Designing a nanobody against an XRE family transcriptional regulator

The target is a bacterial transcriptional regulator of the XRE family.

Target sequence: MNTRLSVIVGCNIKRHRKKLCLSQEKLAERAGLHRTYIGGVERGERNITLDSLQVIAIALNIAPTKLIMETNNV

Starting nanobody, numbered sequentially along its chain: DVQLVESGGGSVQAGGSLRLSCAASGKDFDNFAYGWFRQAPGKEREGVAAGYTWLGIKYYADSVKGRFTVSLDNAENTVYLQMNSLKPEDTALYYCAAARGAILGLLAPEKYDYWGQGTQVTVSS

The predicted pose of the binder on its target:
Amino acid sequence: MNTRLSVIVGCNIKRHRKKLCLSQEKLAERAGLHRTYIGGVERGERNITLDSLQVIAIALNIAPTKLIMETNNV
Amino acid sequence: DVQLVESGGGSVQAGGSLRLSCAASGKDFDNFAYGWFRQAPGKEREGVAAGYTWLGIKYYADSVKGRFTVSLDNAENTVYLQMNSLKPEDTALYYCAAARGAILGLLAPEKYDYWGQGTQVTVSS
Repeated sequence: MNTRLSVIVGCNIKRHRKKLCLSQEKLAERAGLHRTYIGGVERGERNITLDSLQVIAIALNIAPTKLIMETNNV
Repeated sequence: DVQLVESGGGSVQAGGSLRLSCAASGKDFDNFAYGWFRQAPGKEREGVAAGYTWLGIKYYADSVKGRFTVSLDNAENTVYLQMNSLKPEDTALYYCAAARGAILGLLAPEKYDYWGQGTQVTVSS
């Protein structure tokens, strides 16, 4: 794995959030987290905790594994 | 803020059915966890059924799986608990509860911020 996991997770969160047409603020509200935390996580600048990953996955209606997995080359 | 008002409690013989309603009032009931809890005399409050306003999946205590169904009517901001095949051990004061956003431990009463007054369910043998 050449890409840091924090970057992979952040990209996946952002991608799924945008599919649902949610702002970072709305995602944070739904996940019970601060908006600035979501921003930092999405940019790969914060190491996400496992509990935060879980509430974000609930907020996005996806399995946490979908947030960790690197997507196949398109 | 959200205010919760339960209704539909009553007395029924074992094997019977009841449907509880929980009307949610206030702004924006669209990013909440919601749940039904119950407390029998001398026992701790326990989670019965729960869900999220943005998800279709529902969560149930093992003791009620297959007998109880929780649902949400988004248009009416009302949470329902359909209770079928009732048993004397289901006798309790039933509460509706809500929390803003996702929570870990959806059947844990300490995770919920907003509570109704409770409605009594009595199941006689």

Every structure here, and every gain, loss or tie in binding, is computed rather than measured.

1. What happens with N31S, given that Asn31 in the nanobody's CDR1 loop hydrogen-bonds to the target's Arg30? Computed binding goes up, and this design becomes the parent sequence. Ser31 rests against target Glu29 and Arg30, so a shorter side chain may fit well enough to outweigh the lost bond.

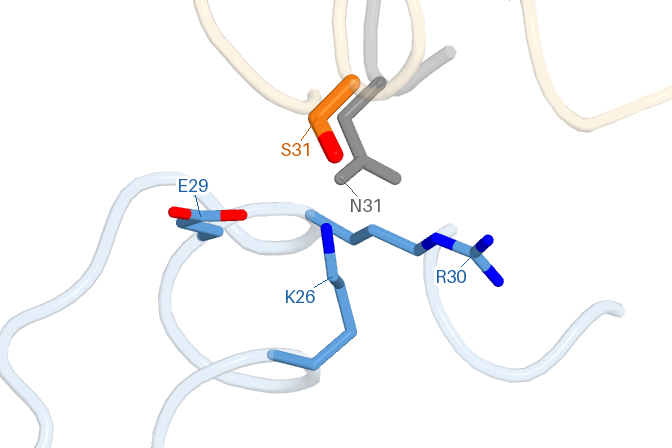
N31S, with the old side chain in gray, the new one in orange, and target Lys26, Glu29 and Arg30 in blue. Dashes in these pictures mark polar contacts in a single prediction; the description keeps to bonds found in a majority of the models.

2. Does K58T matter, when Lys58 in CDR2 has no lasting contact with the target? Predicted binding is essentially unchanged, and the parent sequence stays. Threonine makes no lasting contact either, which probably explains the tie.

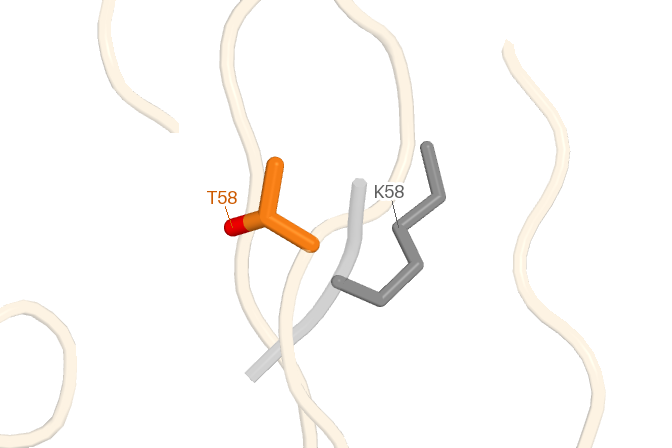
K58T, with no target residue near enough to be drawn.

3. In CDR2, Tyr52 touches target Ile58, while Trp54 lies against target Arg30, Ile58 and Ala59 and hydrogen-bonds to the Ala59 backbone. Ala102 in CDR3 touches target Val55 and Ile58 and shares a backbone hydrogen bond with Arg30. How does Y52L/W54V/A102P fare? It comes out far behind in the prediction, with no reliable placement on the target. Two aromatic side chains are gone and proline cannot donate a backbone hydrogen bond, so any of the changes could be responsible.

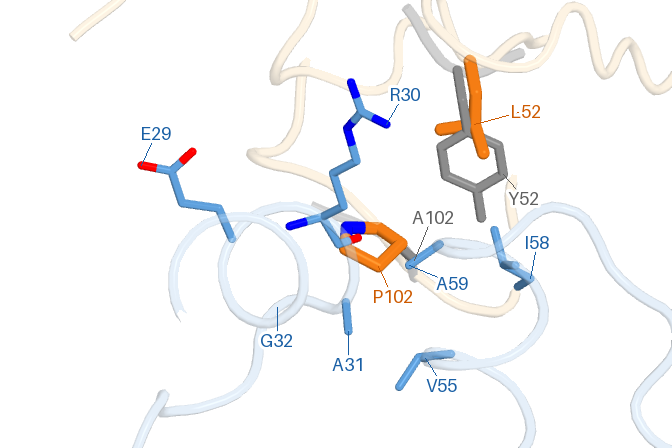
A102P and Y52L laid onto the parent's pose, near target Arg30, Val55 and Ile58.

4. Asp30 in CDR1 forms a salt bridge with target Lys26 but sits near the like-charged Glu29, and Leu104 in CDR3 lies against target Asp51, Gln54 and Val55. What does D30Y/L104V do? Computed binding goes down sharply. Tyr30 only grazes Glu29 and Val104 reaches just Gln54, suggesting a cost from the lost charge pair, the reduced packing or both.

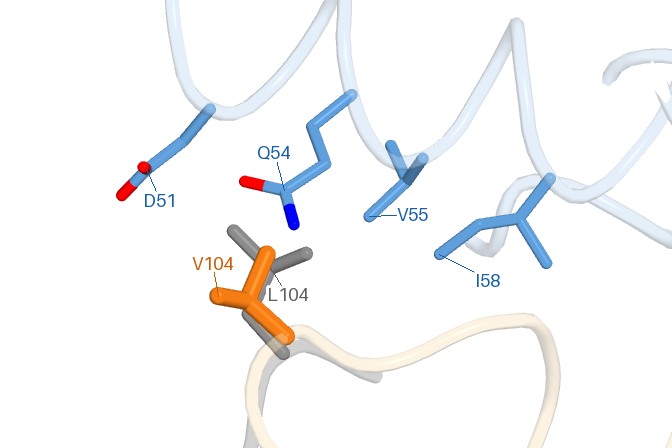
L104V beside target Asp51, Gln54, Val55 and Ile58.

5. What of D28T/T53S/L55I, where the nanobody's Asp28 and Thr53 make no stable target contact and Leu55 in CDR2 touches target Asn61? Predicted binding is improved, and all three changes enter the parent sequence. Ile55 keeps Asn61 and also reaches target Ile58, while Thr28 and Ser53 remain uninvolved. The added hydrophobic contact is a plausible cause, though L55I is not tested alone.

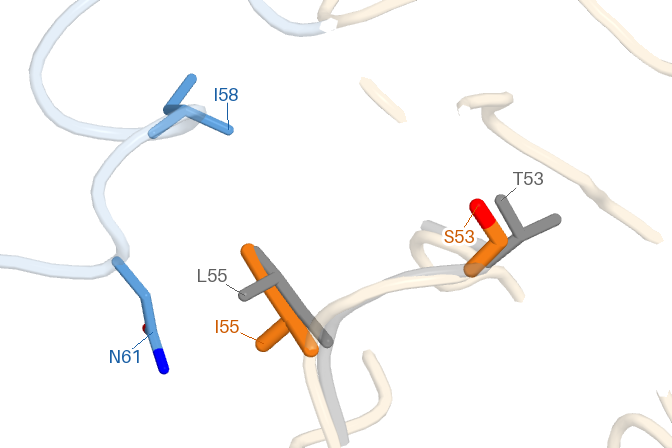
L55I and T53S with target Ile58 and Asn61.

6. With the nanobody's Asp30 paired to target Lys26 and its Tyr52 against target Ile58, which way does D30S/Y52I go? Predicted binding is reduced. Ser30 offers Lys26 a hydrogen bond in place of the salt bridge, Ile52 hardly reaches Ile58, and the nanobody's Ala102 loses contact with target Val55. Weaker charge attraction and looser packing may both contribute.

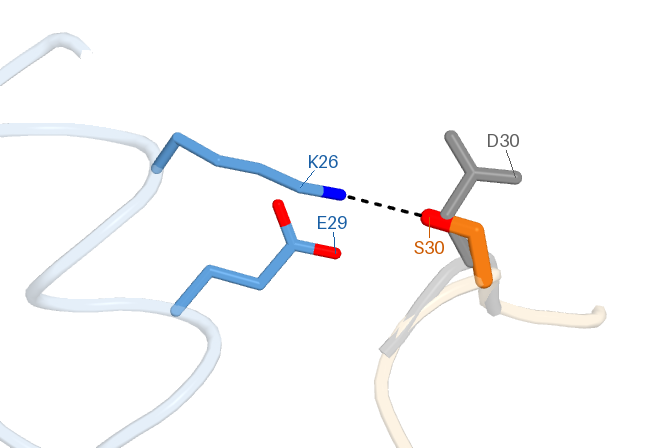
D30S near target Lys26 and Glu29.

7. What follows from L104G alone, at the leucine that covers target Asp51, Gln54 and Val55? Computed binding drops steeply. Gly104 merely brushes target Gln54 and Ile58, so the leucine's packing appears important, and glycine may also loosen the loop.

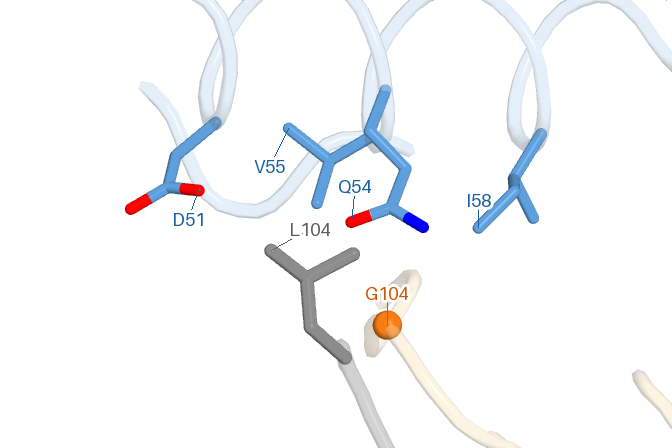
L104G with target Asp51, Gln54, Val55 and Ile58.

8. How does L104E compare, placing a charge where leucine meets those same target residues? This design finishes far behind the parent sequence in the prediction. Glu104 touches target Gln54 but loses Val55 and lies near the negative Asp51, probably adding repulsion to the loss of hydrophobic contact.

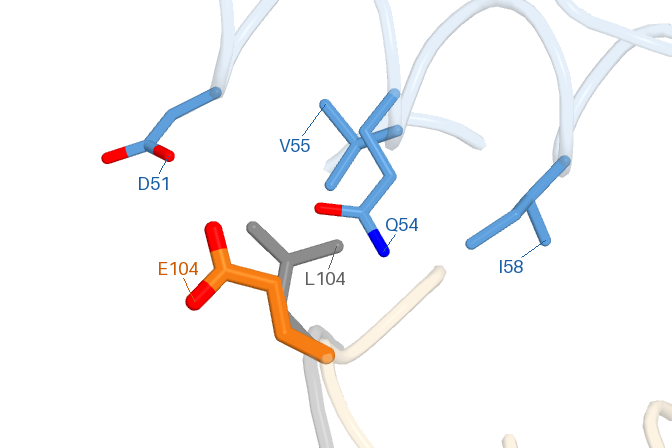
L104E facing target Asp51, Gln54, Val55 and Ile58.

9. What does D30S/Y52R do to the nanobody's partners for target Lys26 and Ile58? Predicted binding is greatly reduced. Ser30 again hydrogen-bonds to Lys26, and Arg52 still lies against Ile58. Design 6 shares D30S and loses less, which suggests that a charged arginine suits this hydrophobic spot less well than isoleucine does.

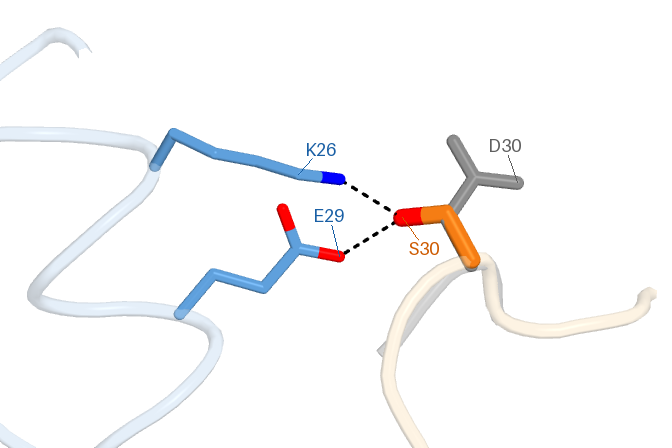
D30S beside target Lys26 and Glu29.

10. The parent's Ser31 hydrogen-bonds to target Lys26 and touches Glu29 and Arg30, a pair that Gly101 in CDR3 only skims. What if S31L/G101F/L104F enlarges both, along with the leucine on target Asp51, Gln54 and Val55? Computed binding goes far down, and no dependable bound arrangement emerges. Crowding is a reasonable guess, but it cannot be assigned to one change.

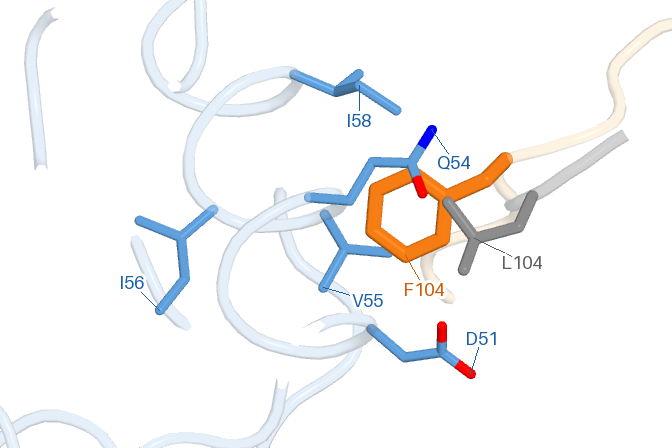
L104F laid onto the parent's pose, near target Asp51, Gln54 and Val55.

11. How does S31D/I55F fare, with Ser31 facing target Lys26, Glu29 and Arg30, and Ile55 touching target Ile58 and Asn61? It comes out far behind in the prediction. Asp31 forms salt bridges with Lys26 and Arg30, and Phe55 keeps both neighbours, so the contacts do not explain the loss.

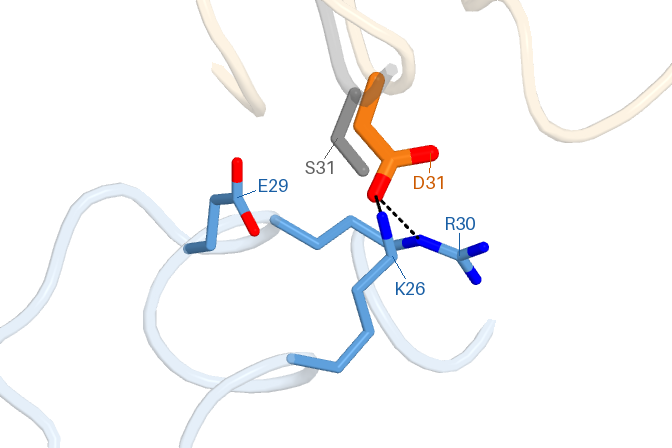
S31D among target Lys26, Glu29 and Arg30.

12. Starting from those same contacts, what does S31R/I55A bring? Predicted binding is much reduced. Arg31 pairs with target Glu29 but approaches the positive Lys26. Ala55 keeps only target Asn61, and the nanobody's Trp54 loses its packing on Ile58 and its bond to the Ala59 backbone. Repulsion may play a part, and Ile55 may help to seat the tryptophan.

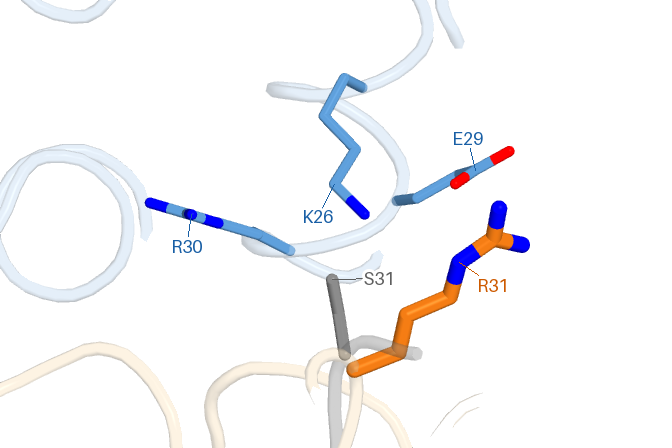
S31R among target Lys26, Glu29 and Arg30.

13. The parent's Trp54 lies across target Arg30, Ile58 and Ala59 and hydrogen-bonds to the backbone of the last two. What is the effect of W54E? Computed binding falls heavily, and the nanobody can no longer be placed with confidence. Although glutamate could in principle pair with Arg30, it apparently cannot replace the broad ring and its hydrogen-bond donor.

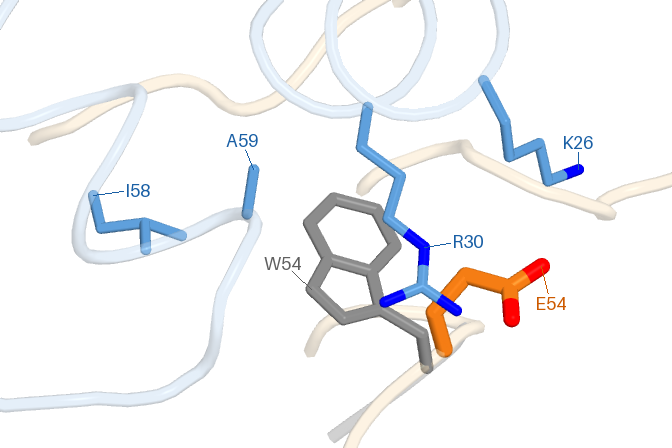
W54E laid onto the parent's pose, with target Lys26, Arg30, Ile58 and Ala59.

14. How does the ring introduced by L104Y suit the leucine's place on target Asp51, Gln54 and Val55? The prediction puts this design far behind. Tyr104 retains only Gln54, and the nanobody's Asp30 loses its salt bridge to target Lys26, hinting that the larger side chain shifts the whole binder.

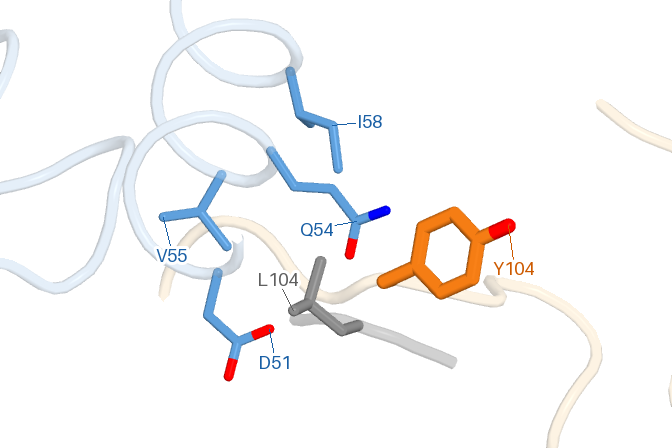
L104Y beside target Asp51, Gln54, Val55 and Ile58.

15. What about A102P/L104F, which changes that leucine together with the alanine that touches target Val55 and Ile58 and bonds to the Arg30 backbone? Predicted binding is sharply reduced, with no trustworthy model of the complex. Proline may disrupt the backbone bond and phenylalanine may be too bulky, but their effects are not separated.

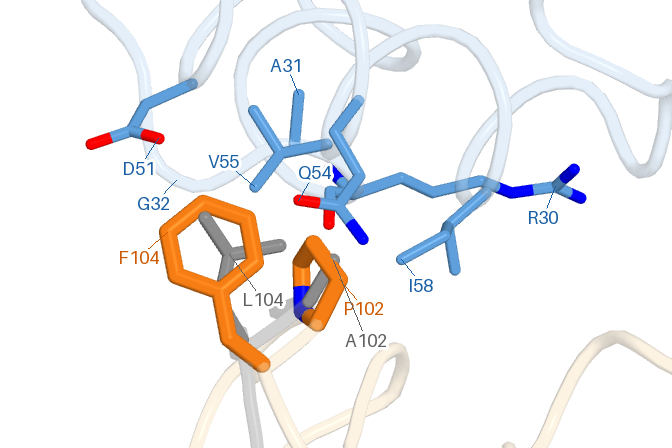
A102P and L104F with target Arg30, Asp51, Gln54, Val55 and Ile58.

16. Where does S31E/I55Y/L104M lead, replacing the serine by target Lys26, Glu29 and Arg30, the isoleucine on Ile58 and Asn61, and the leucine on Asp51, Gln54 and Val55? Computed binding goes down a long way, and the nanobody's position is too uncertain to read contacts from. Each new side chain is longer, so together they may not fit.

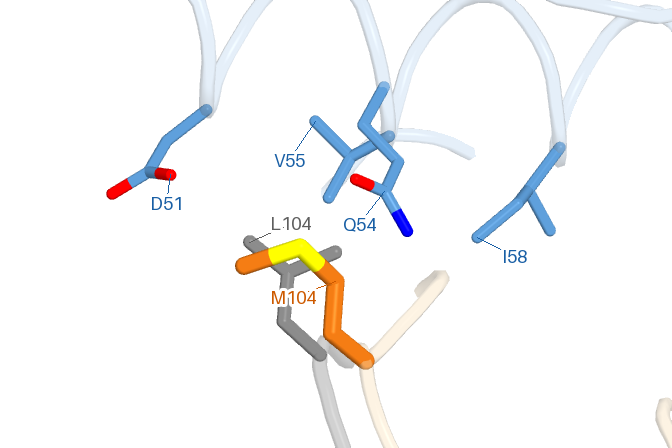
L104M near target Asp51, Gln54, Val55 and Ile58.

17. What does S31F/W54Y do, changing that serine and the tryptophan on target Arg30, Ile58 and Ala59? It ends up far behind in the prediction. Phe31 finds no stable contact, and Tyr54 touches only Arg30, without the backbone bonds. The nanobody's Phe32 now meets target Arg30 and Ala59, which seemingly does not make up for these losses.

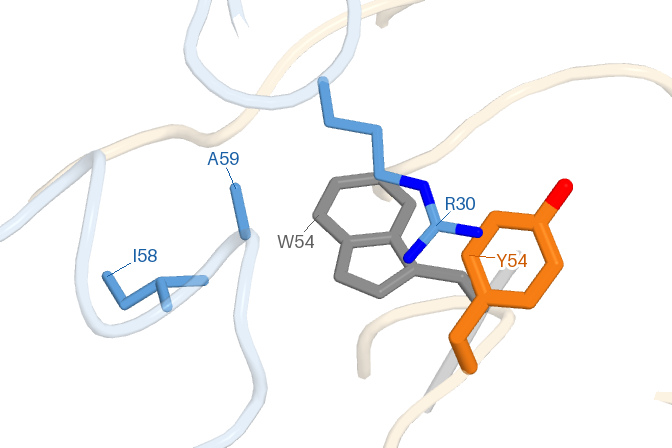
W54Y with target Arg30, Ile58 and Ala59.

18. How does S31A/I57T fare, when Ser31 bonds to target Lys26 and touches Glu29 and Arg30, and Ile57 in CDR2 has no lasting target contact? It comes out ahead in the prediction, and both changes are kept. Ala31 touches only Arg30 and Thr57 stays uninvolved, so the contacts offer no clear reason, and neither change can take sole credit.

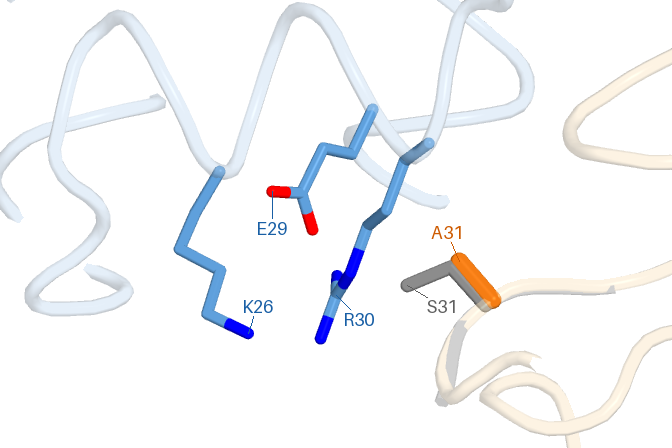
S31A beside target Lys26, Glu29 and Arg30.

Design 18 is the best overall. It carries D28T/N31A/T53S/L55I/I57T relative to the start, its predicted binding is greatly improved over the starting nanobody, and its interface is modelled with confidence.

Final sequence: DVQLVESGGGSVQAGGSLRLSCAASGKTFDAFAYGWFRQAPGKEREGVAAGYSWIGTKYYADSVKGRFTVSLDNAENTVYLQMNSLKPEDTALYYCAAARGAILGLLAPEKYDYWGQGTQVTVSS

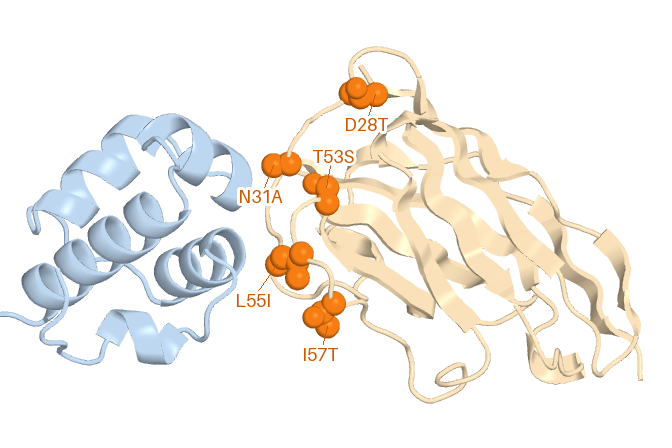
The final complex, with the target in pale blue, the nanobody in pale orange and the side chains that differ from the start as orange spheres.

The predictions favor a binder that covers the target's hydrophobic Val55, Ile58 and Ala59 and the nearby Arg30. The clearest evidence is for the binder's Trp54, a broad ring that also bonds to the target backbone, and Leu104, a medium-sized hydrophobic side chain. Glutamate at 54, or glycine, glutamate or tyrosine at 104, each greatly reduces predicted binding on its own.

Designs with several changes suggest, less firmly, keeping the binder's aromatic Tyr52 and branched Ile55 against target Ile58, its negative Asp30 opposite target Lys26, and its small Ala102 bonded to the target's Arg30 backbone. At binder position 31 the predictions favor a small residue, serine or alanine. They disfavor designs with bulky or charged residues there, even when new salt bridges form, and designs with proline at 102.